# Reading a predicted interface: binder variants against a HicB-like antitoxin

The target is a HicB-like antitoxin domain from Burkholderiaceae. In bacterial toxin-antitoxin systems of this family, HicB proteins neutralize a partner toxin, HicA.

Target sequence: MQYPLYVRRDGTAGFRASFPDLPRAVVRGHSLDDLKRNAQEVVELMYDRSEQLIPAPTCSTSELQSLDMDDEQGIWMFIEINLTRVTSKAVNVQFSLPESLLQRIDAAAKKRHSTRSTFFTLAAVRELENLDEGPLL

The binding site is centered on a target strand running from I75 to E80, whose side chains include W76, M77 and F78. Around it lie a helix carrying L32, D33 and K36, a neighboring strand with the positively charged R8 and R9, and a stretch with Q65, D70 and E72.

The binder is a 72-residue minibinder.

Starting design: MKFNIYKLELLKKVLEYFKEKKIIPKIYPGRFDGNLYLILKYEGNETFAFKFKNEEEYEKALEIVEEFKKEI

Its first helix lies over R9, F15 and L32, while its third strand pairs with the target strand through backbone hydrogen bonds from T47 to F78 and from A49 to W76. Structures and binding outcomes alike come from computation; nothing here was measured in a lab. Each variant below is compared with the parent, the best design so far.

## 1. Y6L + E9F + L10N

These three mutations sat on the binder's first helix. In the parent, Y6 packed against the target's R9 and Q73, E9 formed a salt bridge with R9, and L10 nestled against F15, G74 and I75.

According to the structural model, Y6L + E9F + L10N sharply decreases binding to the target. The parent stayed in place. The model did not settle on a reliable arrangement, so there were no new contacts to read. The variant removed a negative charge facing R9 and put a polar side chain where L10 had met F15 and I75, either of which could have hurt; the three effects cannot be separated.

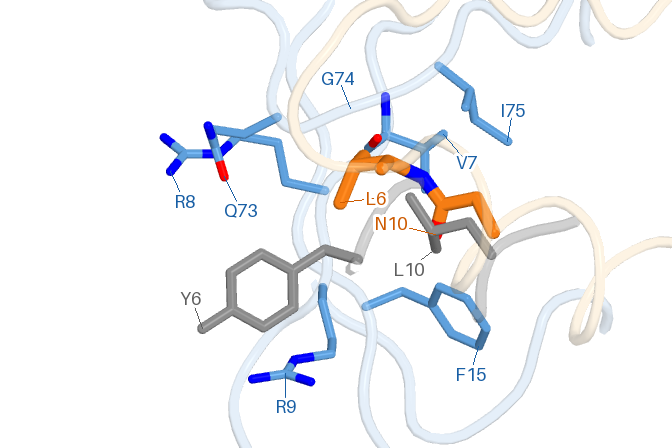
Close-up of Y6L and L10N laid onto the earlier design's pose, with the old side chains in gray, the new ones in orange and target residues including R9, F15, Q73 and I75 in blue. Dashes in these pictures mark polar contacts in a single prediction; the discussion ignores those that don't recur across predictions.

## 2. K7D + E46P + F48I

K7, on the helix, paired with the target's E72 through a salt bridge and a hydrogen bond to its backbone. On strand 3, E46 formed a salt bridge with K36 and packed on K36 and M77, while F48 sat against L32 and M77.

Carrying K7D + E46P + F48I, the binder forms a predicted interaction that is far weaker than the parent's. The parent was kept. The variant's placement on the target was too uncertain to interpret. K7D set a negative charge near the negative E72, a plausible source of repulsion, but the other two mutations may have contributed as much.

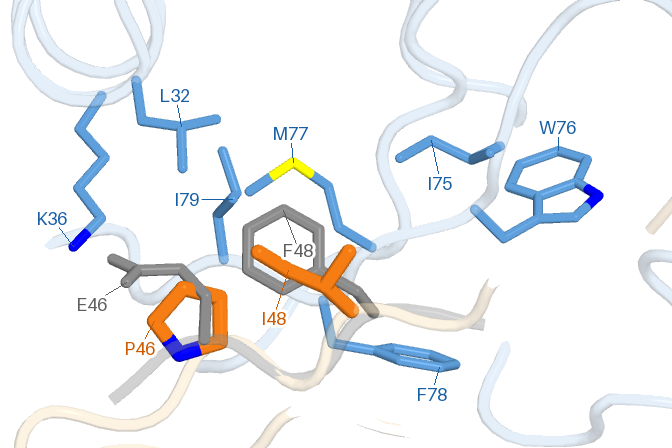
Close-up of E46P and F48I, with target residues including L32, K36, M77 and F78.

## 3. E9L + N45D + F48E

E9 held its salt bridge with R9, and F48 its packing on L32 and M77. N45, on strand 3, used its backbone to hydrogen-bond with the target's Q2.

In the event of E9L + N45D + F48E, affinity for the target will probably decrease, and by a wide margin. The parent remained unchanged. Again the model gave no dependable interface. F48E would place a charge beside the oily L32 and M77, a poor match on general grounds, though this variant did not test it alone.

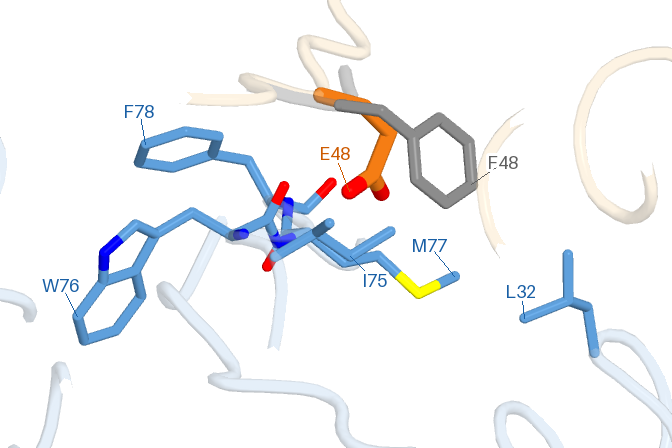
Close-up of F48E laid onto the earlier design's pose, with target residues including L32, W76 and M77.

## 4. K51R

K51, on strand 3, made salt bridges with two acidic target residues, D70 and E72. The mutation exchanged one positively charged side chain for another.

Per the computed run, K51R appears to boost binding, so it was carried forward into a new parent. R51 kept both salt bridges. Elsewhere, the binder's D33 gained a hydrogen bond to Q65 and Y37 shifted its packing from Q65 to T61, while K7 now packed on E72 instead of forming a salt bridge with it. Arginine can form more hydrogen bonds than lysine, which may help beside two acids, but the listed contacts do not settle the cause.

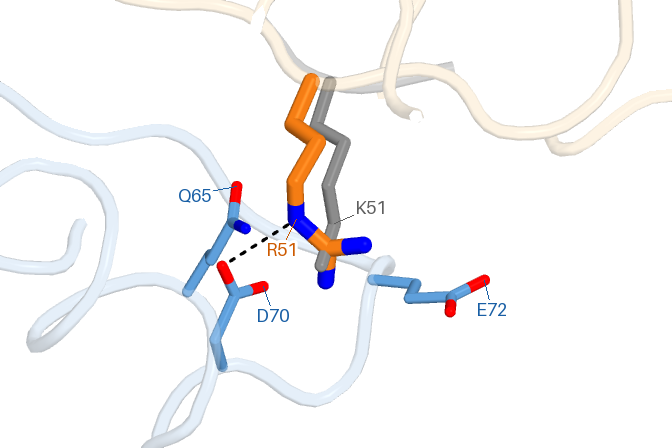
Close-up of K51R, with target residues Q65, D70 and E72.

## 5. F32Q

F32, on the binder's first strand, packed against the target's T61 and S62 at the edge of the site.

With F32Q, predicted binding weakens. The parent, with K51R, carried on. Q32 had no steady contact with the target. Y37 and R51 both moved onto Q65, but K7 lost its packing on E72 and the binder's D33 lost its hydrogen bond to Q65. The likely cost was the loss of a large aromatic surface that the smaller, polar glutamine did not replace.

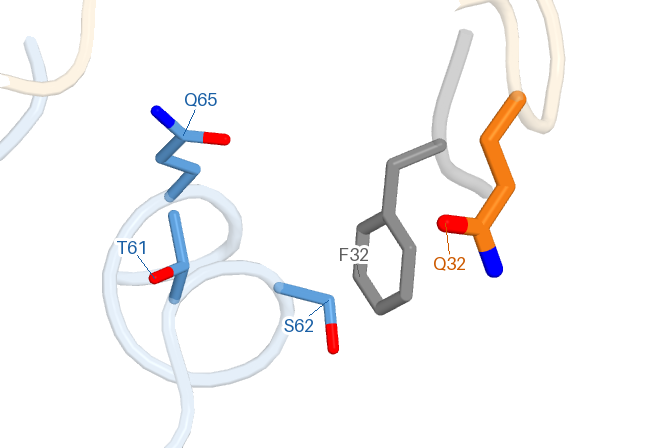
Close-up of F32Q, with target residues T61, S62 and Q65.

## 6. F48K

This variant tested position 48 on its own. F48 still packed on L32 and M77 in the parent.

According to the structural model, F48K sharply decreases binding to the target. The parent was retained. No trustworthy pose emerged for K48. Lysine's charge is poorly suited to the hydrophobic surroundings that F48 had filled, which probably explains much of the loss.

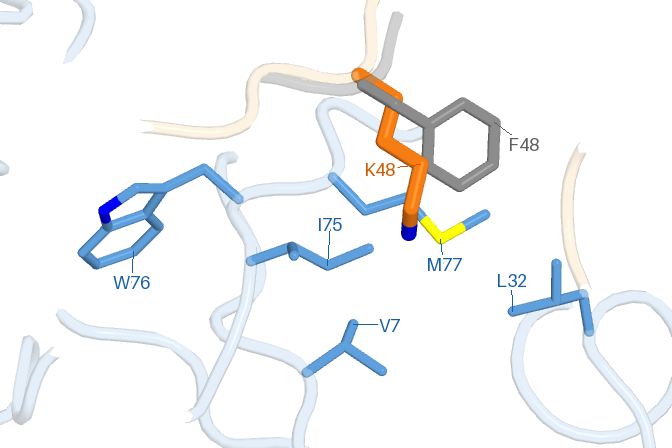
Close-up of F48K laid onto the earlier design's pose, with target residues including V7, L32, I75 and M77.

## 7. E46W

E46 packed on the target's K36 and formed a salt bridge with it. Tryptophan offered a much larger surface but no negative charge.

Carrying E46W, the binder forms a predicted interaction that is weaker than the parent's. The mutation was left behind. W46 reached L32, K36 and M77, and the binder's Y17 gained contacts with the target's D33, including a hydrogen bond. More packing did not bring a better prediction; losing the charge pairing with K36 is a reasonable explanation.

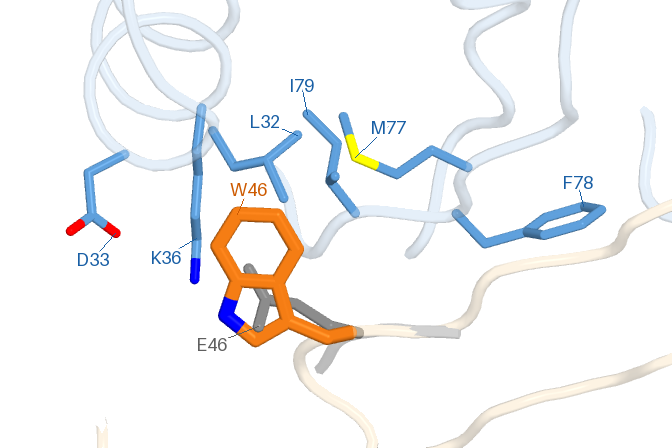
Close-up of E46W, with target residues including L32, K36, M77 and F78.

## 8. A49V

A49 sat in the middle of strand 3, where its backbone hydrogen-bonded with that of W76.

In the event of A49V, affinity for the target will probably stay put. The parent was not replaced. V49 preserved the backbone pairing and added packing on F78. Y37 and R51 gained contact with Q65, while K7's packing on E72 and the binder D33's hydrogen bond to Q65 disappeared. The extra hydrophobic contact may have been offset by those losses.

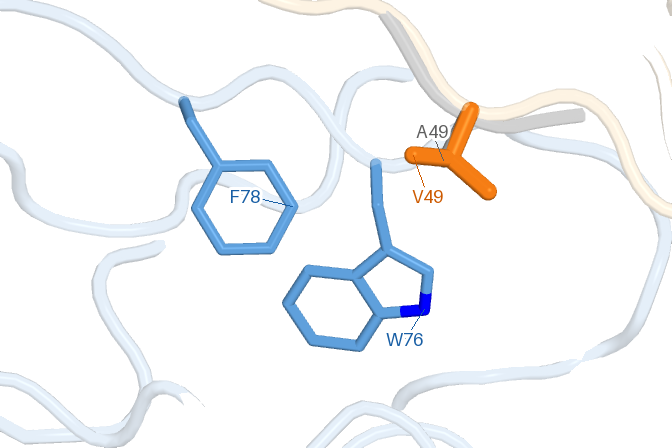
Close-up of A49V, with target residues W76 and F78.

## 9. Y6N

Y6 packed against the target's R9 in the current parent. Asparagine replaced its aromatic ring with a small polar group.

Per the computed run, Y6N appears to be neutral, and the parent stayed as it was. N6 hydrogen-bonded with R9 and Q73 and still packed on R9, and E9 gained packing on that arginine too. Polar contacts probably made up for the lost aromatic surface.

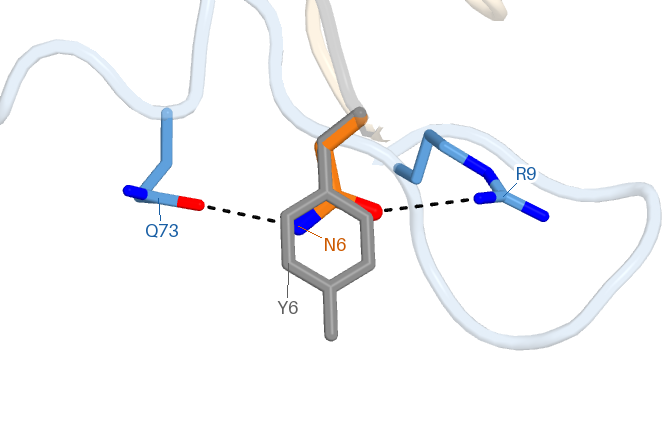
Close-up of Y6N, with target residues R9 and Q73.

## 10. V14Y + F32Q + Y37N

V14, on the helix, made only slight contact with L32 and I75. F32 packed on T61 and S62, and Y37, on strand 2, packed on T61 and hydrogen-bonded with Q65.

With V14Y + F32Q + Y37N, predicted binding weakens severely. The parent held its place. The model could not place this variant with confidence. F32Q had already looked unfavorable alone, so it may have contributed here, but the larger drop cannot be divided among the three mutations.

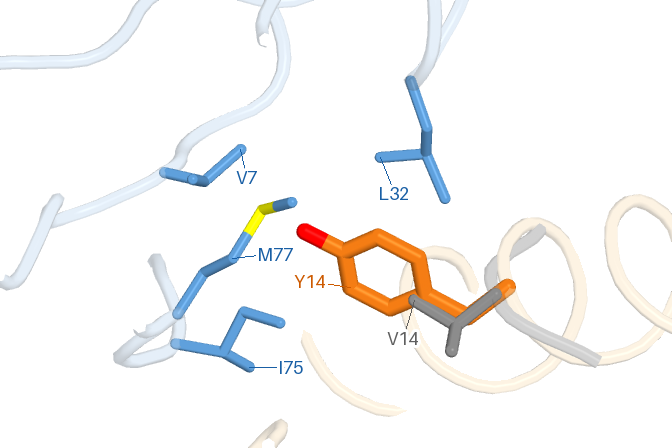
Close-up of V14Y, with target residues V7, L32, I75 and M77.

## 11. Y6F + F48M + F50Y

Y6 packed on R9, F48 on L32 and M77, and F50, also on strand 3, on I75. All three replacements were fairly large side chains.

According to the structural model, Y6F + F48M + F50Y greatly decreases binding to the target. The parent was unchanged. With no reliable pose, the contacts offer no explanation. F48M gave up an aromatic ring and F50Y added a polar hydroxyl near I75, but neither was isolated.

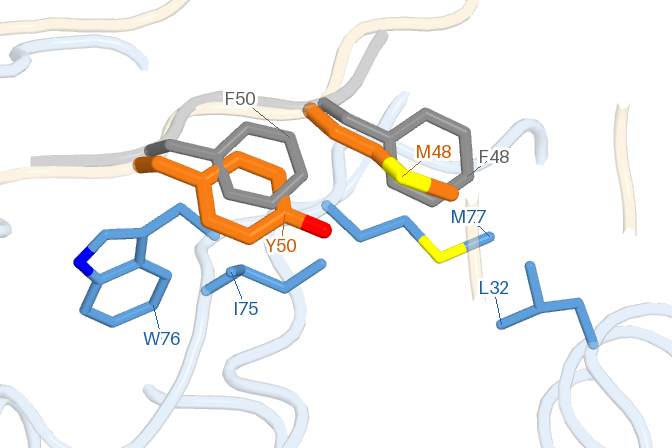
Close-up of F48M and F50Y, with target residues L32, I75, W76 and M77.

## 12. E9S + Y37K + F48L

E9 formed the salt bridge with R9, Y37 contacted T61 and Q65, and F48 covered L32 and M77.

Carrying E9S + Y37K + F48L, the binder forms a predicted interaction much weaker than the parent's. None of the three was kept. The modelled interface was again too uncertain to read. The variant lost a charge partner for R9 and two aromatic rings at once, so the blame may well be shared.

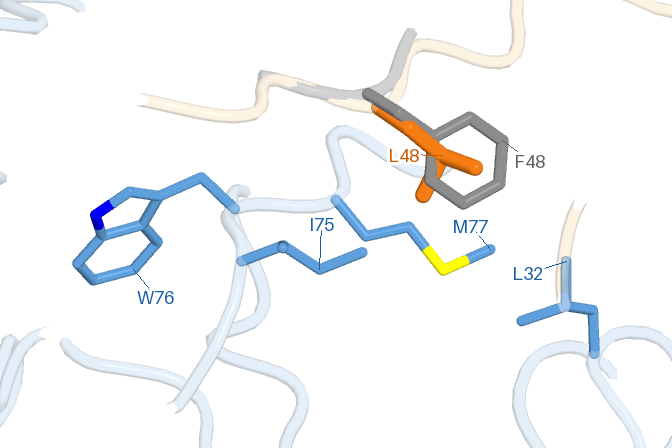
Close-up of F48L, with target residues L32, I75, W76 and M77.

## 13. Y6E + A49V + F68W

Y6 packed on R9, and A49 paired with W76 through its backbone. F68, on the second helix, had no steady contact with the target.

In the event of Y6E + A49V + F68W, affinity for the target will probably increase. All three mutations were carried forward. E6 formed a salt bridge with R9, while E9 changed from a salt bridge to packing on that residue. V49 kept its backbone bond and packed on F78; W68 still did not touch the target. A negative charge at position 6 suits R9, but the gain belongs to the combination, since A49V alone had looked neutral and the other two were not tested separately.

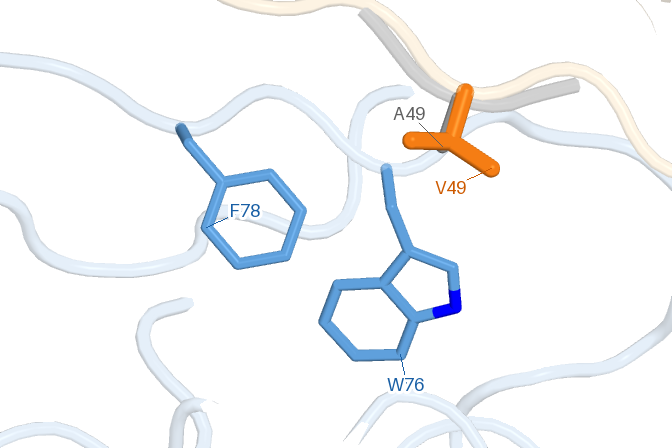
Close-up of A49V in the triple variant, with target residues W76 and F78.

## 14. E9L

In the new parent, E9 packed on R9 while E6 held the salt bridge.

Per the computed run, E9L appears to be neutral. The parent kept E9. L9 also packed on R9. With E6 already pairing with that arginine, a second negative charge was probably less necessary.

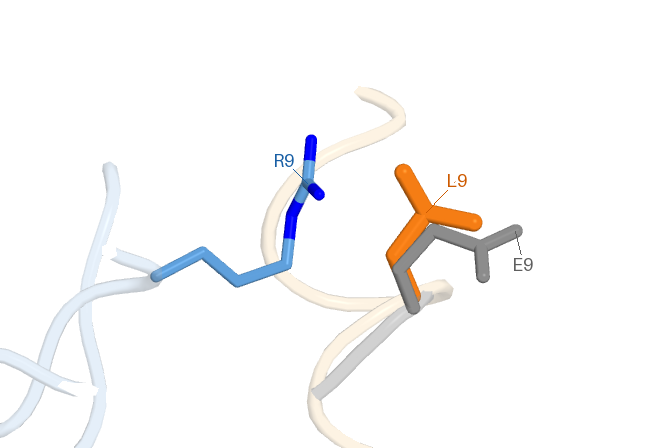
Close-up of E9L, with target residue R9.

## 15. E9L + L10M + L36F

E9 packed on R9, and L10 covered R8, R9, F15, G74 and I75. L36, on strand 2, did not contact the target.

With E9L + L10M + L36F, predicted binding holds steady, and the parent was not replaced. L9 still packed on R9. M10 stayed against R8, R9, F15 and I75, exchanging G74 for V7, and F36 remained clear of the target. Methionine is also hydrophobic, which may be why the swap at position 10 was tolerated.

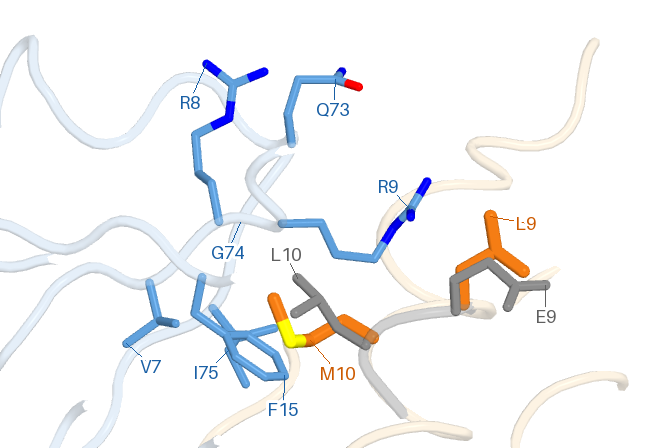
Close-up of E9L and L10M, with target residues including V7, R9, F15 and I75.

## 16. M1G + E9L + N45I

M1 had no steady contact, E9 packed on R9, and the backbone of N45 hydrogen-bonded with Q2.

According to the structural model, M1G + E9L + N45I increases binding to the target. All three mutations joined the parent. L9 packed on R9, and I45 formed a backbone-to-backbone hydrogen bond with E80. N4 lost its hydrogen bond to E72's backbone, and E46 lost its packing on K36 and M77. The new strand pairing may have helped, but M1G and N45I were never tested alone.

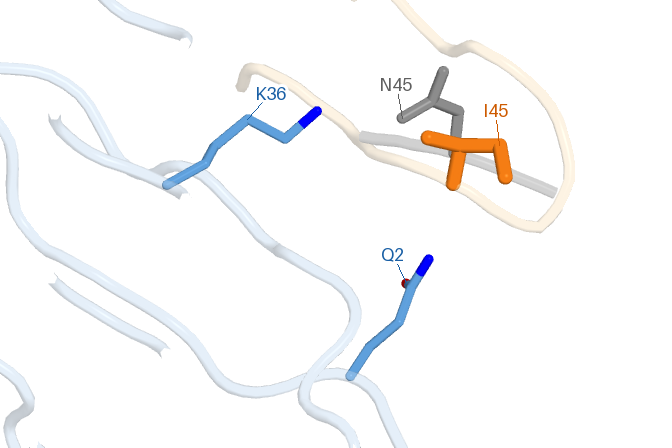
Close-up of N45I, with target residues Q2 and K36.

## 17. K7H + V49W + R51L

K7 packed on E72 and hydrogen-bonded with its backbone. V49 paired with W76 and packed on F78, while R51 formed a salt bridge with D70 and packed on Q65.

Carrying K7H + V49W + R51L, the binder forms a predicted interaction far weaker than the parent's. The parent stood. This time the contacts were readable: H7 hydrogen-bonded with the backbones of E72 and G74, W49 packed on T61, W76 and F78 while keeping its backbone bond, and L51 touched only Q65. Y37 lost its contacts with Q65. Leucine cannot replace arginine's charge beside D70, a likely but unisolated part of the loss.

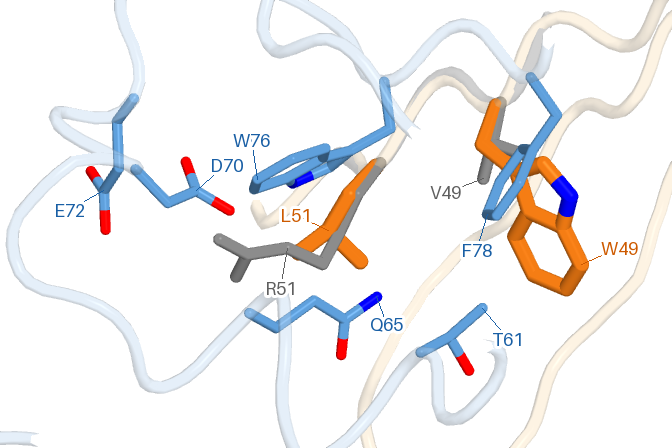
Close-up of V49W and R51L, with target residues including Q65, D70, W76 and F78.

## What this target wants from a binder

The best design overall was the parent that emerged from variant 16, with predicted binding far stronger than that of the starting design.

Final design: GKFNIEKLLLLKKVLEYFKEKKIIPKIYPGRFDGNLYLILKYEGIETFVFRFKNEEEYEKALEIVEEWKKEI

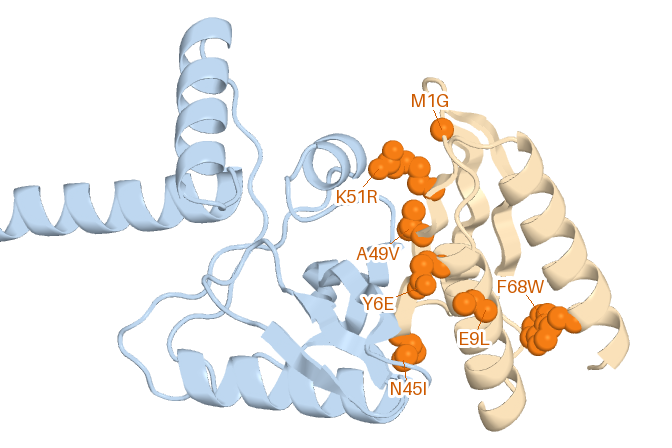
The whole final complex, with the target in pale blue, the binder in pale orange and side chains that differ from the start shown as orange spheres.

The predictions favor a binder whose third strand pairs with the target's I75–E80 strand. Positions 45, 47 and 49 supply the backbone bonds. Valine fits at 49, although its benefit alone was not evident.

Position 48 calls for phenylalanine against L32 and M77. Lysine was predicted to be very damaging there, and every combination that replaced F48 fared badly. Position 10 should stay hydrophobic to meet F15 and I75; methionine appeared acceptable.

Charges should complement the target. Position 51 favors arginine near D70, and position 46 favors glutamate near K36. One acidic residue facing R9 looks useful, with E6 filling that role in the final design and leaving position 9 free to be leucine. K7 suits E72, although its replacements were tested only in combinations.

At the edge, F32 is worth keeping beside T61 and S62, and Y37 is a sensible partner for Q65, though its own contribution remains unisolated. Above all, the predictions advise against putting charge into the L32–M77 patch, and they give no reason to assume that a larger side chain with more contacts will raise predicted affinity.